Client: Which surface of the target does this antibody Fv cover?

Consultant: It lies across several strands and the C-terminal tail of the MAM domain of Xenopus laevis epidermal growth factor-like protein 6. The structures and binding effects here are computed guesses, presumably reasonable, and none is measured.

Client: Here is the target: VDCRFDQGTCEWKQDSKDDFDWKHAERHNGNGYYMSVPASTSQKKGIGRLKLQLTKIYYKYCLMFIYRLAGERVGKLRVYIDENINPIWEETKNRDEGWRTAKIEIQESSTRKSSSITFEAVRGKDEAGIMALDNVFLSSGPCSD

And the starting design: VH: QVQLQESGPGLVKPSETLSLTCTVSGFLDYYYSYHWVRQAPGKGLEWLGVIKNLENTDYNTPFTSRLTISVDTSKNQFSLKLSSVTAADTAVYYCARDTNFALSHWGQGTLVTVSS VL: EIVLTQSPDFQSVTPKEKVTITCRASQSVSFLLHWYQQKPDQSPKLLIKHMFESVSGIPSRFSGSGSGTDFTLTINSLEAEDAATYYCQQMYSQPYTFGQGTKLEIK

Computed backbone of the complex, before any changes:
């Protein structure tokens, strides 16, 4: 599964039970689209999720994506597998305002027929900041040889 | 460390089928994808197609009607068949293994000449 | 189809000098841009994957950088053994494509 977000959210679905939906936004340079956490009112925190249901089960995956966290205390970006309480990946610091690449090796320990991967954005106190996600690729097997 | 090796005839007559096999050390791993790439003499590299997770094939557009990529897991091999060849199909043919959308391991290549 | 254009096509370089080779994509390929080295009568060898990631067994003088459409391979101190043809390749969107190649020679 891969998604460049240029033509929509591909197989990724917004969670109807969260506080806000991710927005399909045009890139700053005008070259296509990405997914962005919409600006909030200054008093409102909330959670927005993008979820992928896996139709083919492998015991190991590599999830790769680019993300942007721009602004002081902009919030948190998390990745979950299945319905686990704890994320397998979380980013909260923002050293600069640029895009960064993430690569996560996912080990599925279940024999369940279906499983899921979730991107979760948790708004912070900096309502002017940017939280964005793009170019999500999921491949079978490990992230490196 | 995986090793790949191409084998097959070095000479094929026009209109016939070019048939090559890539043998993979150890075993064909369903976690990876396996590709064919070619290079005409003095020219650049051209991607031909892939078999993903030992199941699903994709072919470069000019080859969709002529190219078949298949696997034989009992022999640790994947193969290329290119039908109706012409002199334009003369090239060095490489097999390669894909790890996370990068061609990390390549065979040594085998020259196939299409000539009468 | 995504076209990758390399620059220069050919370069004659003195040992120990820094060499840069560029690759421009006709549209964004994100970070799925790779560099390969091909010496005469040899198969391509992966040098840099995913725009900037080093590959085991590749000398540290090779590095990659770039953004979505513009990419650079850098050889910080050229060695005689680096005479070869260099190709960029995208695996962002099928058909996967290669640049036309950059041939480096030693003066």
């Amino acid at each position: 599964v891969d998604c460049r977000f240029d033509q929509g959210t591909c197989e990724w679905k917004q969670d109807s039970k969260d506080d806000f939906d991710w927005k399909h936004a045009e890139r700053h340079n005008g070259n296509g689209y990405y997914m962005s956490v919409p600006a909030s009112t200054s008093q409102k925190k909330g959670i927005g999720r993008l979820k992928l249901q896996l139709t083919k089960i492998y015991y190991k995956y590599c999830l790769m994506f680019i993300y942007r966290l721009a602004g002081e205390r902009v919030g948190k970006l998390r990745v979950y597998i299945d319905e686990n309480i704890n994320p397998i990946w979380e980013e909260t610091k923002n050293r600069d305002e640029g895009w960064r690449t993430a690569k996560i090796e996912i080990q599925e320990s279940s024999t369940r027929k279906s499983s899921s991967i979730t991107f979760e954005a948790v708004r912070g106190k900096d309502e002017a900041g940017i939280m964005a996600l793009d170019n999500v690729f999921l491949s079978s097997g490990p992230c490196s040889d | 460390q995986v090793q790949l090796q191409e084998s097959g005839p070095g000479l094929v007559k026009p209109s016939e089928t070019l048939s090559l096999t890539c043998t993979v050390s150890g075993f064909l791993d369903y976690y990876y994808s396996y590709h064919w790439v070619r290079q005409a003499p003095g020219k650049g590299l051209e991607w031909l197609g892939v078999i993903k997770n030992l199941e699903n094939t994709d072919y470069n557009t000019p080859f969709t009607s002529r190219l078949t990529i298949s696997v034989d897991t009992s022999k640790n091999q994947f193969s290329l068949k290119l039908s109706s060849v012409t002199a334009a199909d003369t090239a060095v043919y490489y097999c390669a293994r894909d790890t996370n959308f990068a061609l990390s391991h390549w065979g040594q290549g085998t020259l196939v000449t299409v000539s009468s | 189809e995504i076209v990758l254009t390399q620059s220069p096509d050919f370069q004659s370089v003195t040992p120990k000098e820094k060499v840069t080779i560029t690759c421009r994509a006709s549209q964004s390929v994100s970070f799925l841009l790779h560099w390969y080295q091909q010496k005469p009568d040899q198969s391509p060898k992966l040098l840099i994957k995913h725009m900037f990631e080093s590959v085991s067994g590749i000398p540290s003088r090779f590095s990659g950088s770039g953004s979505g459409t513009d990419f650079t391979l850098t050889i910080n101190s050229l060695e005689a053994e680096d005479a070869a043809t260099y190709y960029c390749q995208q695996m962002y969107s099928q058909p996967y494509t290669f640049g036309q190649g950059t041939k480096l020679e030693i003066k």

Consultant: Numbering is sequential along each chain. Binder residues carry the label heavy or light, and all others belong to the target.

Client: What does heavy Y32->N do?

Consultant: This CDR-H1 tyrosine rests against P142 in the tail. The swap is predicted to weaken binding greatly, and no reliable pose emerges. Aromatic rings stack well on proline, and asparagine probably cannot replace that surface.

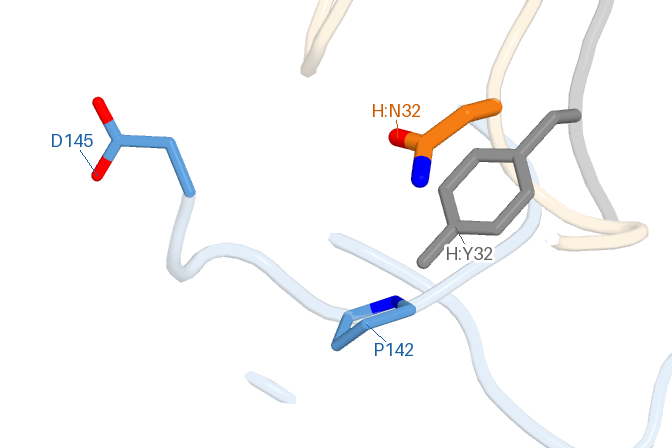
Heavy Y32->N is shown with target P142 and D145, with the old side chain gray, the new one orange and target residues blue. The close-ups each come from a single predicted structure, whose polar contacts are dashed; the text goes by what most predictions agree on, which may be fewer bonds.

Client: And heavy Y30->P/T99->H/S104->D / light F31->L?

Consultant: Heavy Y30 touches Y58, heavy T99 touches S144, and heavy T99 and heavy S104 hydrogen-bond to D145. Light F31 covers M64, I66, T101 and F137. The predicted loss is large. The binder's placement becomes uncertain, and no single swap can be blamed, though an acid near D145 and reduced hydrophobic cover are plausible causes.

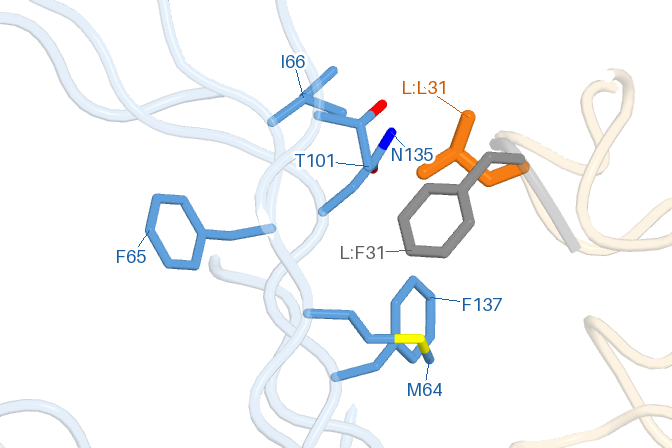
Light F31->L is shown with target M64, I66, T101 and F137.

Client: What about heavy N100->L?

Consultant: This CDR-H3 asparagine nestles against C62, M64 and C143, hydrogen-bonding to S139 and the C143 backbone. The modelled interface deteriorates sharply, leaving no dependable contacts to inspect. A branched, nonpolar side chain may fit poorly so close to polar backbone groups.

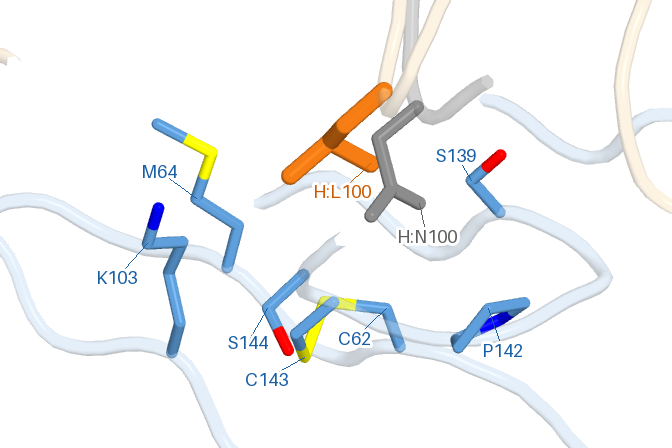
Heavy N100->L is shown with target C62, M64, S139 and C143.

Client: How does heavy Y30->E/N53->L/T99->Y / light F31->L fare?

Consultant: Heavy Y30 and heavy N53 meet Y58, the latter also hydrogen-bonding to S140. Heavy T99 bonds to D145, and light F31 covers the patch around M64. This mutant brings a large predicted loss and cannot be placed with confidence. Lost hydrogen bonds or crowding at the tail could be responsible, but the effects are inseparable.

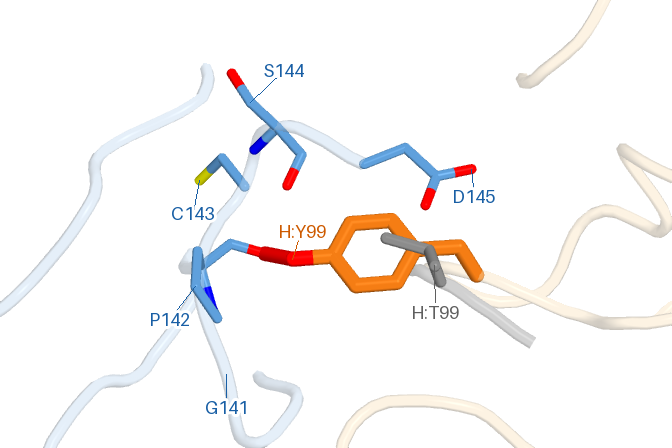
Heavy T99->Y is shown with the target tail from G141 to D145.

Client: What happens with heavy N100->S?

Consultant: Again the asparagine starts beside C62, M64 and C143, bonded to S139 and the C143 backbone. Serine is predicted to strengthen binding, and this mutant becomes the running best. It keeps those contacts except the S139 bond. Heavy Y31 trades K60 for P142, heavy T99 also reaches P142, and light K49 bonds to the C143 backbone. A smaller polar residue probably lets the tail settle closer.

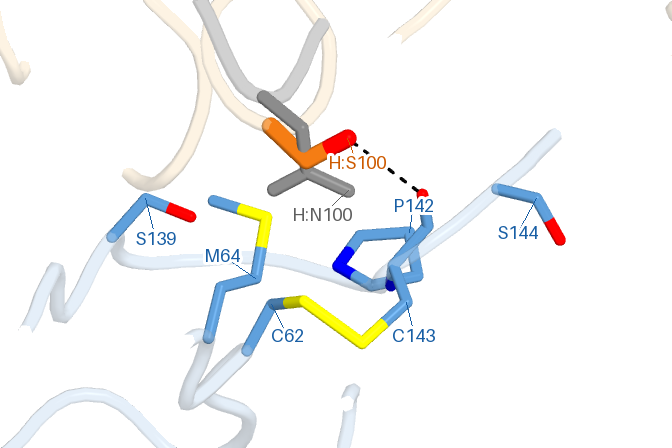
Heavy N100->S is shown with target C62, M64, S139, P142 and C143.

Client: On that background, what does heavy Y30->P do?

Consultant: The tyrosine leans on Y58. Predicted binding is essentially unchanged, so the running best stays. Proline only grazes Y58, and heavy N53 loses its packing there, while heavy H105 bonds to D145 and light K49 to S144. These changes may cancel out.

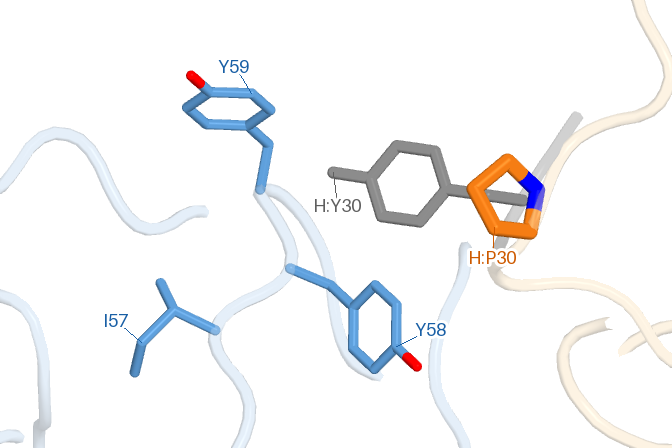
Heavy Y30->P is shown with target I57, Y58 and Y59.

Client: And light S28->H?

Consultant: This CDR-L1 serine has no persistent target contact. The modelled interface deteriorates. Histidine reaches R27 and N31, but amid other rearrangements heavy E55 loses its salt bridge to K56, and heavy Y31 its packing against S140 and P142. Contact at one edge may come at the other's expense.

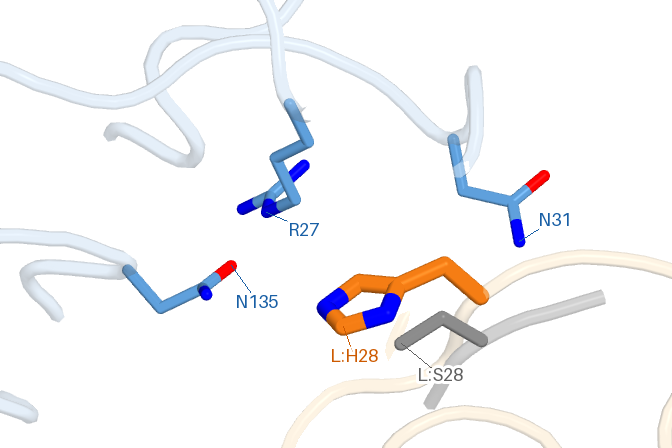
Light S28->H is shown with target R27, N31 and N135.

Client: What of heavy Y30->P/T99->Q/S100->Q/L103->F?

Consultant: Heavy Y30 meets Y58, heavy T99 lies along P142, S144 and D145, and heavy S100 sits against C62, M64 and C143. Heavy L103 has no regular partner on the target. Binding is predicted to weaken greatly, with no trustworthy pose. Since the proline is neutral alone, suspicion falls on the added bulk in CDR-H3.

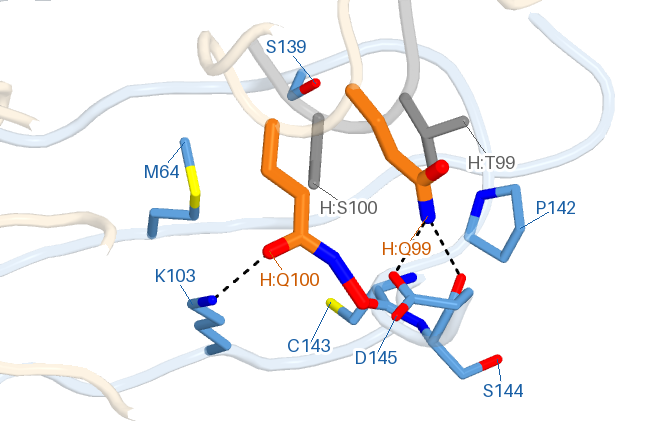
Heavy T99->Q/S100->Q is shown with target M64, K103, S139 and P142 through D145.

Client: How about heavy Y30->P/D98->E/T99->Q/S100->E?

Consultant: Heavy D98 makes no lasting target contact, and the others touch Y58, the tail and the C62 site as before. The result is a predicted loss. Heavy E100 forms a salt bridge with K103, and heavy Q99 bonds to the P142 backbone. However, the pose shifts, heavy E98 approaches the like-charged D6, and heavy Y31 loses its backbone bond to S140. The new contacts apparently fail to repay that displacement.

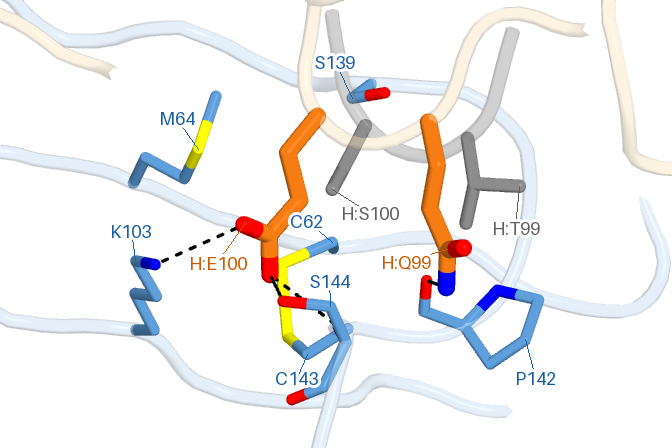
Heavy T99->Q/S100->E is shown with target C62, M64, K103, P142 and S144.

Client: What does heavy S104->D do alone?

Consultant: The serine hydrogen-bonds to D145. This swap is predicted to weaken binding. Aspartate puts a negative charge beside D145, which also loses its bond to heavy T99. Repulsion likely loosens the tail.

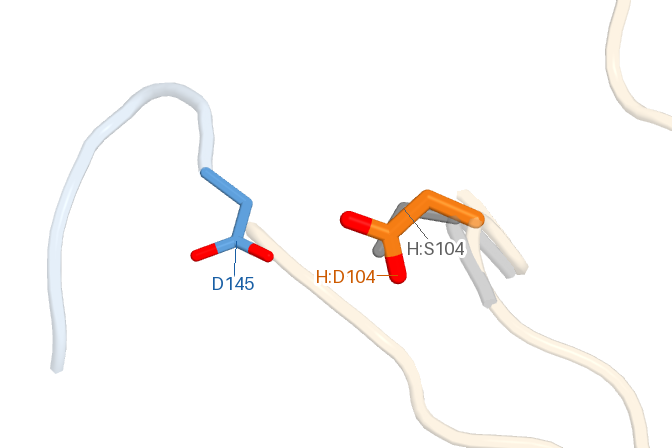
Heavy S104->D is shown with target D145.

Client: And heavy D98->E / light S28->H/F52->S/E53->D?

Consultant: Of these, only light E53 consistently meets the target, through packing and a salt bridge with K103. The modelled interface improves, and all these swaps join the running best. Light D53 keeps the salt bridge and light H28 touches N31, while heavy E98 and light S52 have no stable target partner. Heavy F101 gains contact with L138, light S30 with F137 and light H50 with M64, although heavy S100 gives up M64 and its C143 backbone bond. Better seating on the strands may explain the gain. No swap earns individual credit, and the histidine alone is unfavorable.

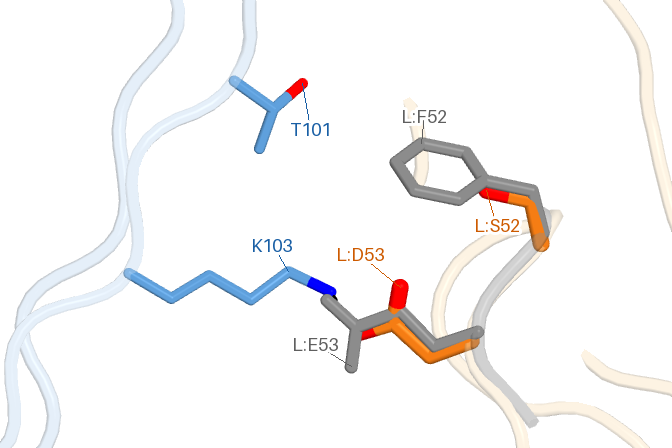
Light F52->S/E53->D is shown with target T101 and K103.

Client: What follows from heavy Y31->L?

Consultant: The tyrosine now lies against Y59, S140, G141 and P142, with a backbone bond to S140. There is a predicted gain, making this the running best. Leucine keeps that bond and contacts Y58, Y59 and G141, while light Y92 adds a hydrogen bond to R4. The more compact hydrophobic side chain may fit better against the target's tyrosines.

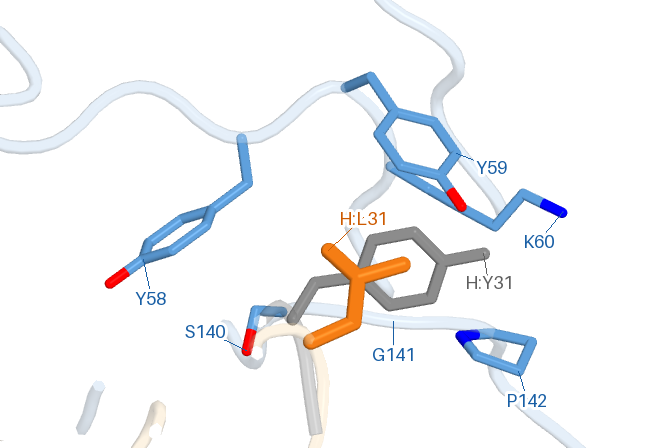
Heavy Y31->L is shown with target Y58, Y59, S140, G141 and P142.

Client: What about light L32->V?

Consultant: This leucine presses against F137. The modelled interface deteriorates severely, and no convincing pose remains. Valine is also hydrophobic, but is probably too short to reach the ring.

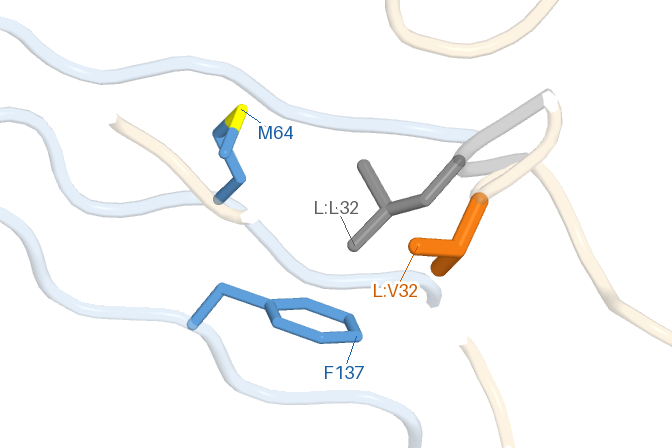
Light L32->V is shown with target M64 and F137.

Client: And light S30->K?

Consultant: The serine hydrogen-bonds to N135 and touches F137. A large predicted loss follows, with the binder's position unresolved. Lysine may be too long for this spot, and nearby R4 could repel it.

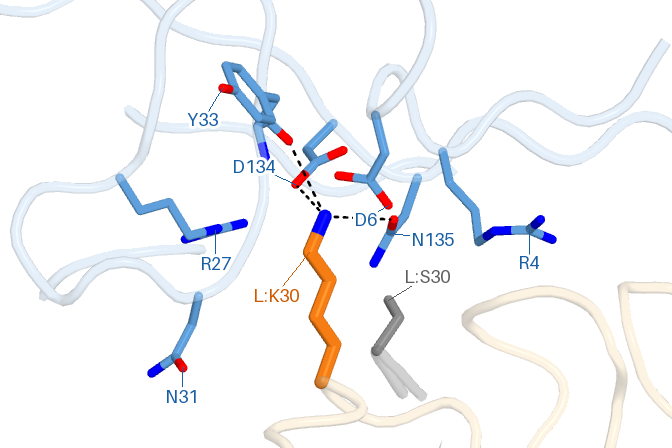
Light S30->K is shown with target R4, R27, D134 and N135.

Client: Which design is best overall?

Consultant: The one carrying heavy Y31->L/D98->E/N100->S / light S28->H/F52->S/E53->D. It is predicted to bind far better than the start, with moderate confidence in its interface.

Its sequence is: VH: QVQLQESGPGLVKPSETLSLTCTVSGFLDYLYSYHWVRQAPGKGLEWLGVIKNLENTDYNTPFTSRLTISVDTSKNQFSLKLSSVTAADTAVYYCARETSFALSHWGQGTLVTVSS VL: EIVLTQSPDFQSVTPKEKVTITCRASQHVSFLLHWYQQKPDQSPKLLIKHMSDSVSGIPSRFSGSGSGTDFTLTINSLEAEDAATYYCQQMYSQPYTFGQGTKLEIK

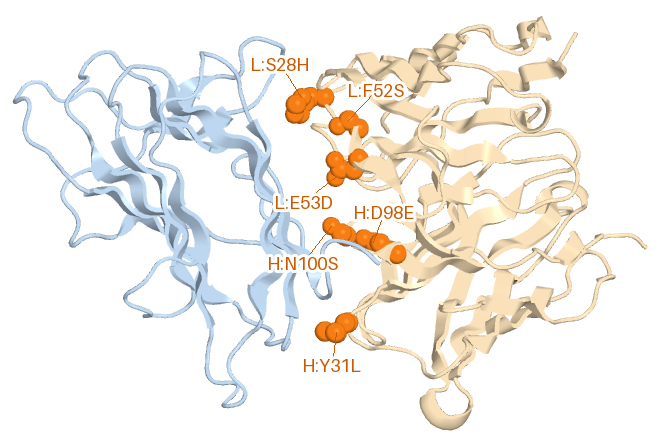
The final complex is shown with the target pale blue, the binder pale orange and side chains that differ from the start as orange spheres.

Client: So what does this target want from a binder?

Consultant: The predictions favor hydrophobic cover over M64 and F137, supplied by light F31, light L32 and heavy F101, flanked by small, polar light S30 at N135 and an acid at light 53 facing K103. Along the tail, they favor aromatic heavy Y32 on P142, a small polar residue at heavy 100, and positive charge or hydrogen-bond donors around D145, from heavy R97, heavy T99 and heavy S104. Leucine suits heavy 31, beside Y58 and Y59.

They argue against an acid beside D145, shorter side chains at heavy 32 or light 32, lysine at light 30 and leucine at heavy 100. Other bulky residues at heavy 99 and heavy 100 also look unfavorable, though that evidence comes only from combined swaps.